# A minibinder against an ABC transporter related protein

The starting design was a small helical binder, modelled against an ABC transporter related protein from Thermoproteaceae.

Target: MAPALLQASGLRKSFGGVKALDGVDIEVASGERVAVVGPNGSGKTTLINAITGFVKLDGGAIRLEGRDITRLPPEKRVKLGIARSFQLPSLFWGLTVYENALIASSAAGLRDGAREVLEEFGLWDKRHLRVEELSEGDKKLLDIALAMAARPKLLLLDEPTSSVAAEDKHRLMERLVDIIKSRTTVVFVEHDIEIVEAYATRVVVMAQGRVVATVKPEEVRAVSL

Starting binder: GLSREELEEKVKRTKKVFEEAIKTGEDKSPEARELVKEILEMKDEDMAEVFRLLWDEGVLDELMPELDKNPKNPIFFGIIMLFLGRAIKNSD

A model of the two together, with the target as the first chain:
Amino acid sequence: MAPALLQASGLRKSFGGVKALDGVDIEVASGERVAVVGPNGSGKTTLINAITGFVKLDGGAIRLEGRDITRLPPEKRVKLGIARSFQLPSLFWGLTVYENALIASSAAGLRDGAREVLEEFGLWDKRHLRVEELSEGDKKLLDIALAMAARPKLLLLDEPTSSVAAEDKHRLMERLVDIIKSRTTVVFVEHDIEIVEAYATRVVVMAQGRVVATVKPEEVRAVSL
Amino acid sequence: GLSREELEEKVKRTKKVFEEAIKTGEDKSPEARELVKEILEMKDEDMAEVFRLLWDEGVLDELMPELDKNPKNPIFFGIIMLFLGRAIKNSD
Repeated sequence: MAPALLQASGLRKSFGGVKALDGVDIEVASGERVAVVGPNGSGKTTLINAITGFVKLDGGAIRLEGRDITRLPPEKRVKLGIARSFQLPSLFWGLTVYENALIASSAAGLRDGAREVLEEFGLWDKRHLRVEELSEGDKKLLDIALAMAARPKLLLLDEPTSSVAAEDKHRLMERLVDIIKSRTTVVFVEHDIEIVEAYATRVVVMAQGRVVATVKPEEVRAVSL
Repeated sequence: GLSREELEEKVKRTKKVFEEAIKTGEDKSPEARELVKEILEMKDEDMAEVFRLLWDEGVLDELMPELDKNPKNPIFFGIIMLFLGRAIKNSD
């Protein structure tokens, strides 16, 4: 078996008396698109935040390409190839698509990266629009494009299709899969089981801060019951 | 750059902005806009240090329970994008 790109072992995190992660183990191989599913409060978002370093673990370890990153702050994890998408707040919606891409590509140290990432995601023709003028689907696509400006090894997405019209969800995910192919490994949290079945390569089911099953995408409906 | 005391005041102010945004659901407050303007004018090394302090002092951890209740509060992540971007540029 090839070594895992990401290896998380025994992850624990509590907020007050609530165990948000209660011994989570997950391994992600290069080229996978791993969906993390489960009810609200199952630990999915906390897992994303633990891998990216936004929260400090109470226990466990995280390795990226065999390197222990458990105690590294988020900016050092980004330098090592971990990126996540963020929902842009409304105070950024008055900036143009191009201005947002310039900020993201400059932060990543990419000299001409703004145009490249916008062209890749099909947003170049909309570069002069303010973000507030974009459809919800295009806003989500922009969020992902900004995370991709760093050319990460591992991309983490928190509900990339939420609040997107059904017809646009598939367009968004098809575009993402086409762009990343097998070059970028993805972990995504998602509630829409149809999207998980269509676009994941493997599914991790969480409940109460634990991984309770790992299944193939076509099996996800059976275990979600 | 900024003294330790000045950096810690920025941390306290940033935390206050996050807390108010979570409470009100508003992410365009005058306080948030002013903070963003200041962040954009800060030296990269000072921004990186403020971000490190937000992380070290558990401000990000403290806010996670509210994010779990209202997962999509965008002000938290937007300001974090600004700080993170500058911290990445300054990281070695």

Binder helix 5 lay across target Phe54, Phe86 and Phe92, reaching the helix that bears target Pro74, Glu75 and Val78. Helices 3 and 4 met the target's Gly53–Lys56 loop. All structures and binding effects here were computed, not measured. Each mutant was compared with the reference, the best design up to that point.

1. The first mutant combined Lys28→Val, Asp61→Phe, Leu84→Glu and Ile88→Leu. Lys28 had touched target Ser90, Asp61 had paired with target Lys13, and Leu84 and Ile88 had lain against the target's Pro74–Lys79 stretch. It was predicted to underperform the reference badly. No reliable pose emerged. Losing a salt bridge and placing a carboxylate beside target Glu75 were both plausible causes.

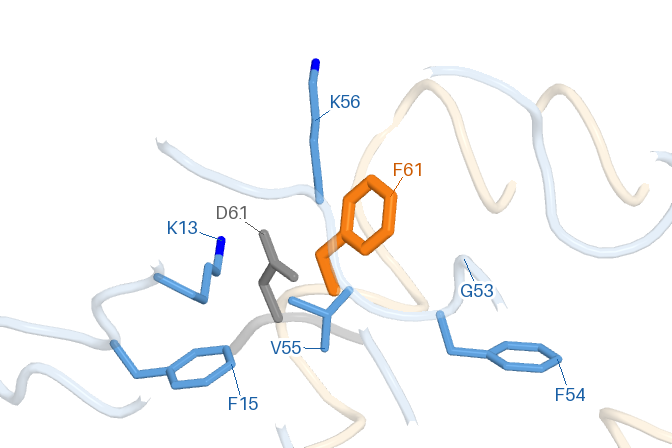
Asp61→Phe near target Lys13, Phe15 and Lys56, with the old side chain gray, the new one orange and target residues blue. In every panel, a dashed line is a polar contact in that particular model; the discussion ignores those that don't recur across predictions.

2. Asp27→Val, Lys28→His, Phe77→Trp and Ser91→Tyr came together. Asp27 and Lys28 had contacted target Ser90, Phe77 had rested on target Phe86, and Ser91 had grazed target Glu75 and Lys79. For predicted binding, this was a probable wash. Val27 lost the hydrogen bond, His28 reached target Trp93, Trp77 stayed on target Phe86, and Tyr91 met target Lys76 and Lys79. Gains and losses may have cancelled.

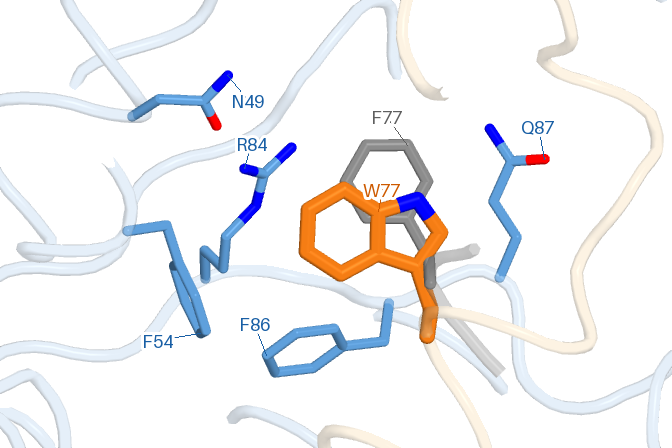
Phe77→Trp with target Phe54, Arg84 and Phe86.

3. Lys28→Glu reversed the charge of a loop residue lying against target Ser90. The binder was predicted to be better able to bind, and this mutant became the reference. Glu28 packed on target Leu91 without forming a salt bridge, so the benefit may have come from that fit or from broader electrostatics.

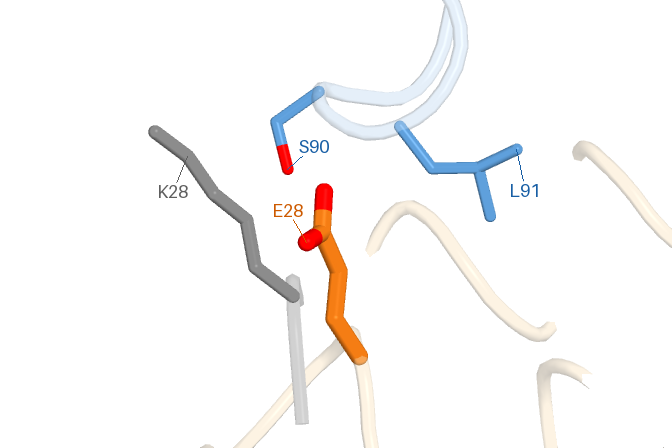
Lys28→Glu beside target Ser90 and Leu91.

4. Glu28→Lys was joined by Arg52→Met, Leu84→Tyr and Ile88→Val. Glu28 had touched target Leu91, Arg52 had paired with target Glu75, and Leu84 and Ile88 had shared target Glu75 and Val78. The model indicated impaired binding. Lys28 made no lasting contact and Met52 kept only target Pro73, although Tyr84 added target Phe54 and Val88 hydrogen-bonded through backbone to target Lys79. Undoing the previous gain probably contributed.

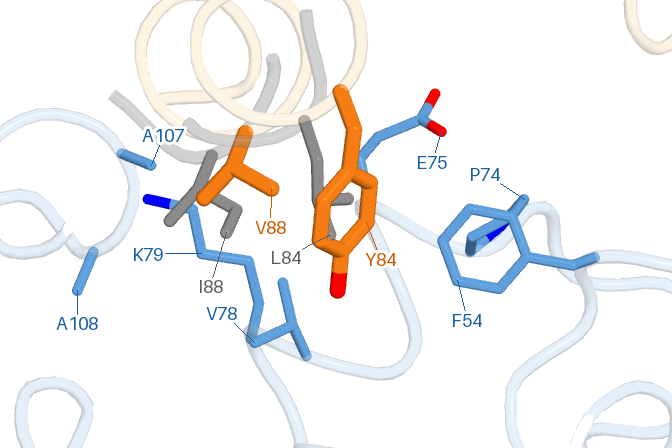
Ile88→Val and Leu84→Tyr with target Phe54, Pro74, Glu75 and Val78.

5. Arg52→Ile replaced a helix 3 residue that had packed on target Pro73 and paired with target Glu75, close to target Lys76. In prediction, the mutant performed far worse than the reference. It could not be placed with confidence. The preceding mutant had also lacked this salt bridge yet kept a pose, so isoleucine's rigid, β-branched shape may have mattered as well as the lost charge.

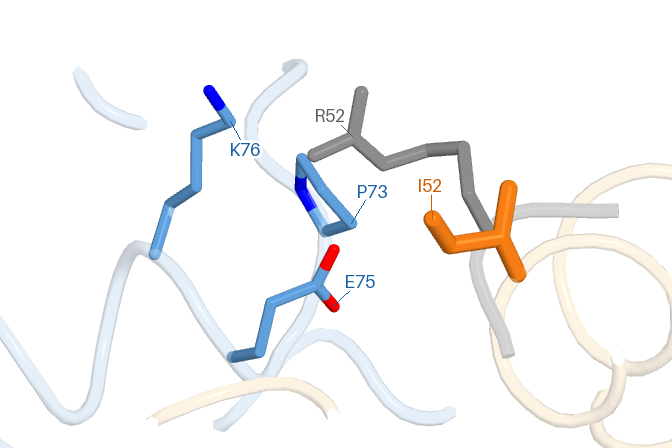
Arg52→Ile near target Pro73, Glu75 and Lys76.

6. Pro74→Val altered the start of binder helix 5, where the proline had rested on target Pro89. The mutant was expected to underperform the reference. Val74 kept that contact and added target Gln87, so lost packing was not the explanation. A branched side chain may have sat awkwardly so close to the target's loop.

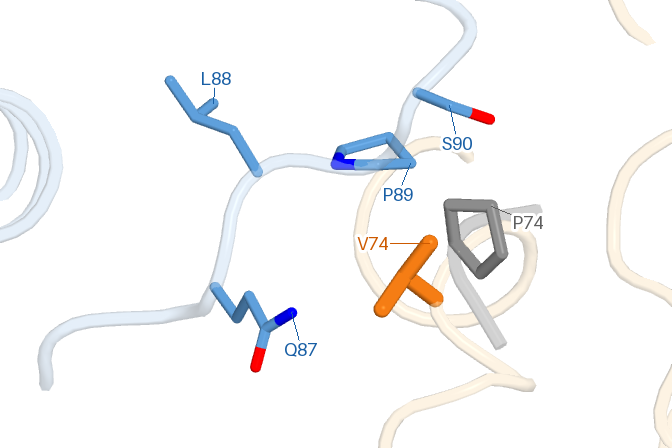
Pro74→Val against target Gln87 and Pro89.

7. Glu28→Phe put an aromatic ring where the glutamate had met target Leu91. The calculations pointed to a probable impairment. Phe28 found no stable partner, suggesting that the binder had given up a useful charge or contact without burying the ring in return.

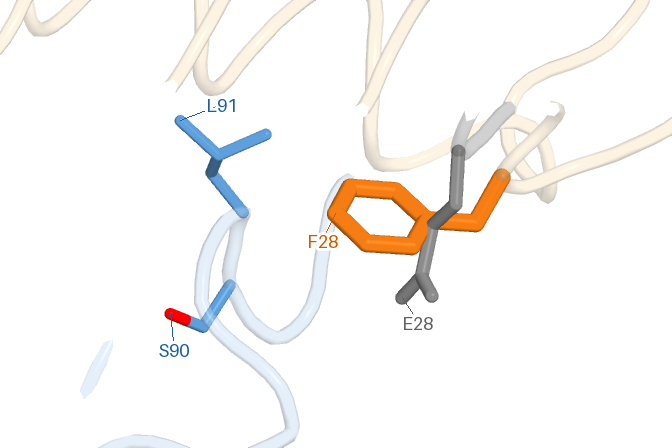
Glu28→Phe near target Ser90 and Leu91.

8. Pro74→Gly, Gly85→Val and Ile88→Ala all fell in helix 5. Pro74 had touched target Pro89, Gly85 had just reached target Ala107, and Ile88 had covered target Glu75, Val78 and Lys79. Predicted binding strengthened, and all three were carried forward. Val85 packed on target Ala104 and Ala107, Ala88 kept the isoleucine's partners, and Gly74 only brushed target Leu88. Binder Asp68 gained a salt bridge to target Arg84, while Glu28 left target Leu91. Redistributing bulk may have seated the helix better, though no substitution could be credited alone.

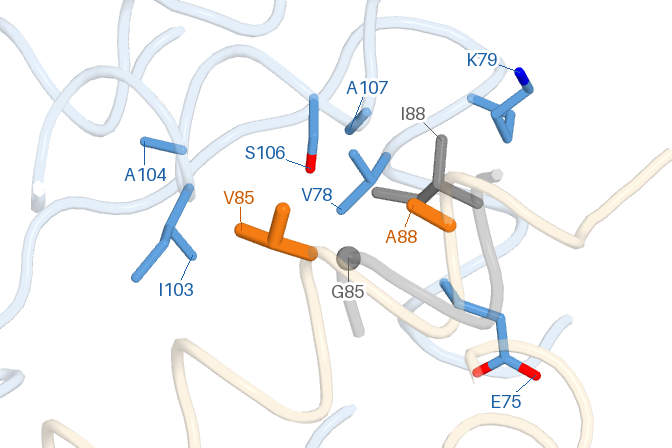
Ile88→Ala and Gly85→Val with target Glu75, Val78, Ala104 and Ala107.

9. Lys72→Arg changed a loop residue with no regular partner, and Ala87→Ser one that lay against target Glu75. The model reported poorer binding. Arg72 remained unengaged and Ser87 kept the alanine's contact, while binder Ala88 lost target Lys79 and a few contacts appeared elsewhere. Serine's lower helix propensity was a possible cause, but the contacts gave no clear answer.

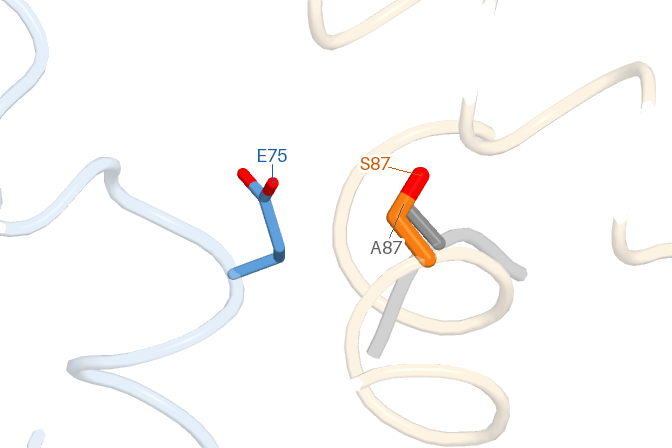
Ala87→Ser beside target Glu75.

10. Glu57→Arg in helix 3 and Phe76→Leu in helix 5 replaced residues that had made no sustained target contact. The mutant's computed binding surpassed that of the reference, which it replaced. Arg57 only skimmed target Lys56 and Leu76 touched nothing on the target. Binder Phe77 gained target Arg84 and Gln87, while Asp68 lost its salt bridge. The effect was presumably indirect, perhaps through packing within the binder.

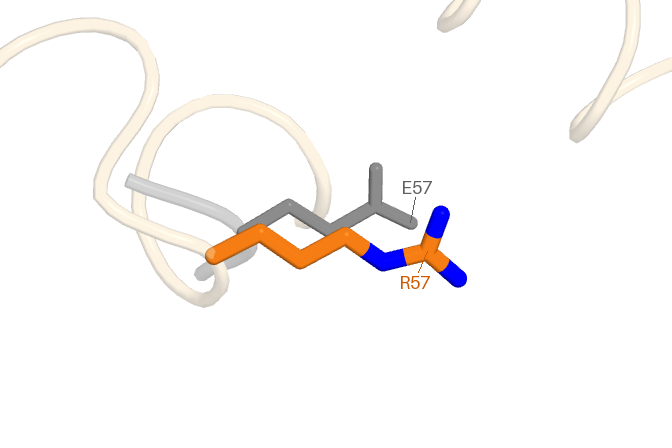
Glu57→Arg, with no target residue near enough to be drawn.

11. Asp61→Ser shortened a helix 4 residue that had paired with target Lys13, packed on target Val55 and hydrogen-bonded to the backbone of target Lys56. It was predicted to fall far below the reference. Ser61 kept the last two contacts and added a backbone hydrogen bond to target Phe54, but lost the salt bridge. Binder Phe77 also left target Arg84 and Gln87. In this background, the charge pair seemed hard to spare.

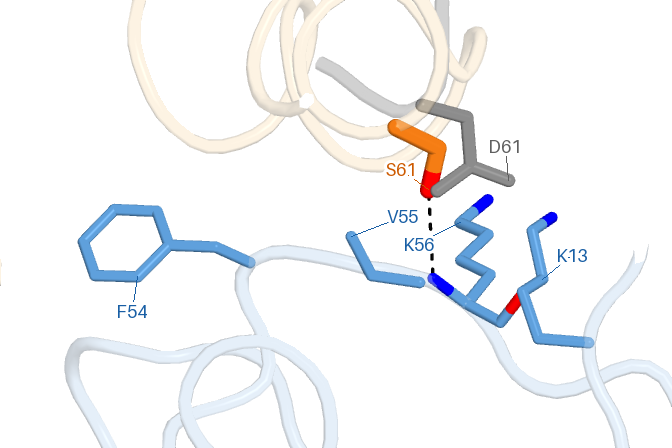
Asp61→Ser with target Lys13, Phe54, Val55 and Lys56.

12. Asp61→Ser, again at the partner of target Lys13, was paired with Asn73→Tyr, whose original residue had shared a backbone hydrogen bond with target Ser90. A large impairment was predicted. Ser61 barely reached the target's Phe54–Lys56 stretch, and Tyr73 held no contact. Two polar anchors had apparently gone without compensation.

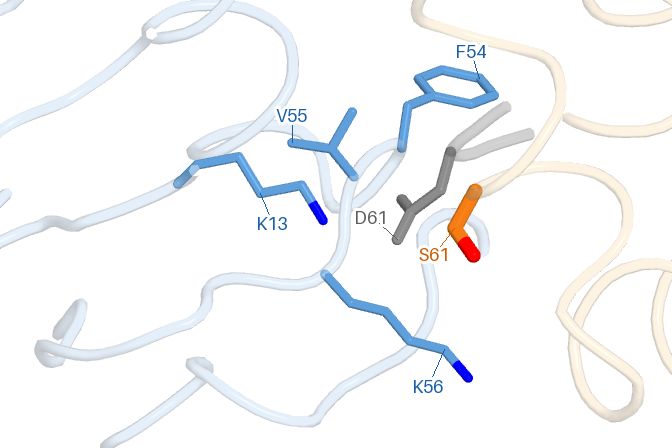
Asp61→Ser near target Lys13 and the Phe54–Lys56 stretch.

13. Asp61→Ser and Asn73→Tyr, at the same contacts with target Lys13 and Ser90, now came with Leu54→Met and Phe83→Met, at positions without steady target contact. The binder was predicted to be better able to bind, and all four entered the reference. Ser61 hydrogen-bonded to the backbone of target Lys56, while Tyr73 and both methionines stayed off the target. Binder Gly74 gained a backbone hydrogen bond with target Leu91, Trp55 reached target Arg71, and Asp68 regained target Arg84. Only the methionines distinguished this mutant from the previous one, so one or both made the difference, perhaps by letting the helices repack.

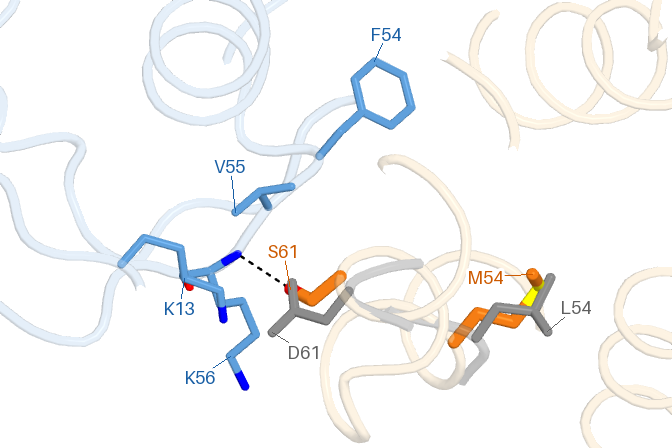
Asp61→Ser and Leu54→Met with target Lys13, Phe54 and Lys56.

14. Gly74→Pro, Met83→Phe and Ala88→Ile restored starting residues. Gly74 had hydrogen-bonded to target Leu91, Met83 had been clear of the target, and Ala88 had touched target Glu75, Val78 and Ala107. Modelled binding was greatly impaired. Pro74 lost the hydrogen bond, Phe83 made no contact, and Ile88 added target Lys79, while binder Leu84 left target Val78. Proline's lack of an amide hydrogen, or the returning bulk, may have unseated helix 5.

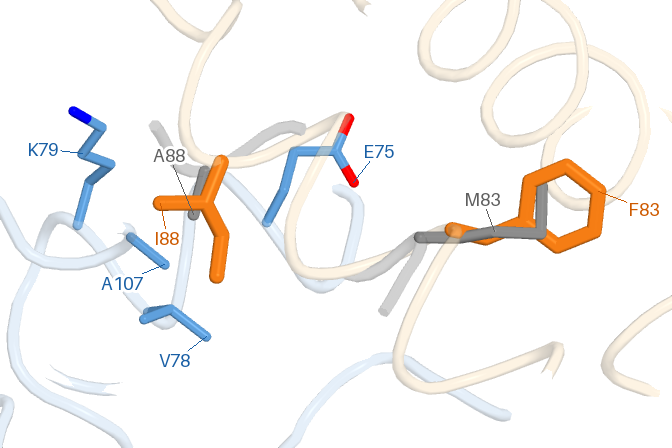
Ala88→Ile and Met83→Phe with target Glu75, Val78, Lys79 and Ala107.

15. Pro65→Phe, Leu82→Ile, Lys89→Tyr and Ser91→Ala were combined. Pro65 had packed on target Phe15 and Lys89 on target Ser106, while Leu82 had grazed target Phe92 and Ser91 target Lys76 and Lys79. The mutant fared far worse than the reference in predicted binding. Phe65 and Ile82 packed on the same aromatics, Tyr89 moved to target Val78, Lys79 and Ala107, and Ala91 lost touch. Binder Asp68 lost target Asn49 and Arg84, suggesting that the larger side chains had shifted the fit.

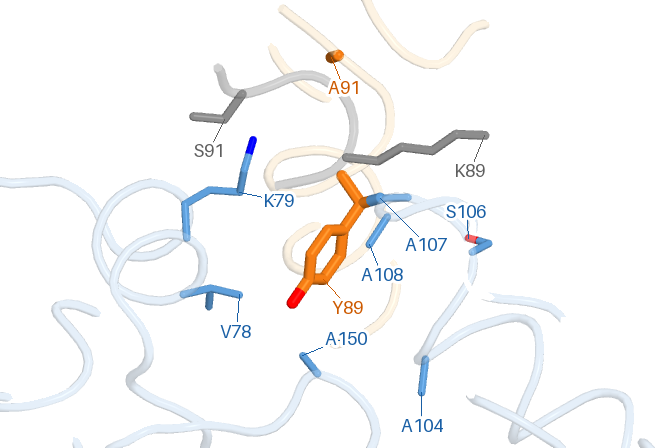
Lys89→Tyr and Ser91→Ala with target Val78, Lys79, Ser106 and Ala107.

16. Ser91→Thr added a methyl group near the binder's C terminus, where the serine had lightly touched target Lys76 and Lys79. The mutant was predicted to match the reference, which was retained. Thr91 packed on target Lys79, probably too peripheral a contact to matter.

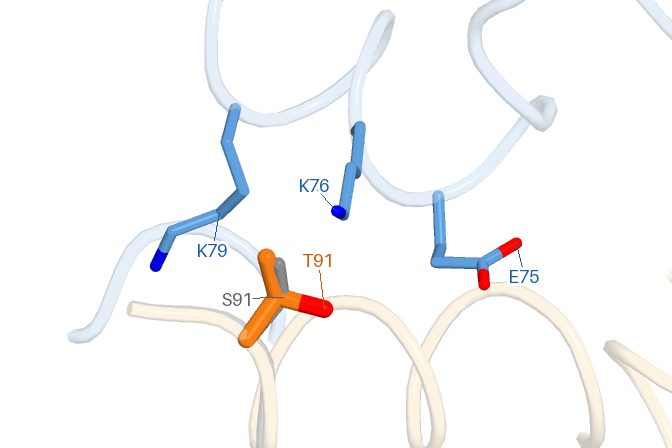
Ser91→Thr near target Glu75, Lys76 and Lys79.

The best design was mutant 13, with a confidently modelled interface and predicted binding far better than at the start. It carried Lys28→Glu, Leu54→Met, Glu57→Arg, Asp61→Ser, Asn73→Tyr, Pro74→Gly, Phe76→Leu, Phe83→Met, Gly85→Val and Ile88→Ala.

Final binder: GLSREELEEKVKRTKKVFEEAIKTGEDESPEARELVKEILEMKDEDMAEVFRLMWDRGVLSELMPELDKNPKYGILFGIIMLMLVRAAKNSD

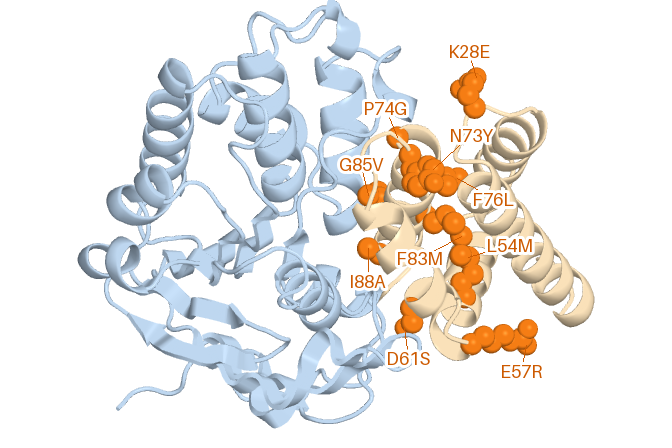
The final complex, with the target pale blue, the binder pale orange and side chains that differ from the start as orange spheres.

For this target, the predictions favored a nonpolar face on helix 5, with binder Ile80, Met81 and Leu84 covering target Phe54, Phe86 and Phe92. The preferred combination also had valine at binder position 85 against target Ala107, a small residue at 88, and glycine at 74 for a backbone hydrogen bond to target Leu91. On helix 3, Phe51 and Trp55 supplied aromatic packing around target Pro74. Binder Asp68 and Asp92 provided acidic partners for target Arg84 and Lys79, and glutamate was preferred at binder position 28.

The predictions argued against isoleucine for binder Arg52, valine at 74 and phenylalanine at 28, and against serine for Asp61 without the accompanying methionines. Extra contacts alone did not ensure better predicted binding, and positions away from the target appeared to help decide how well the binding face fitted.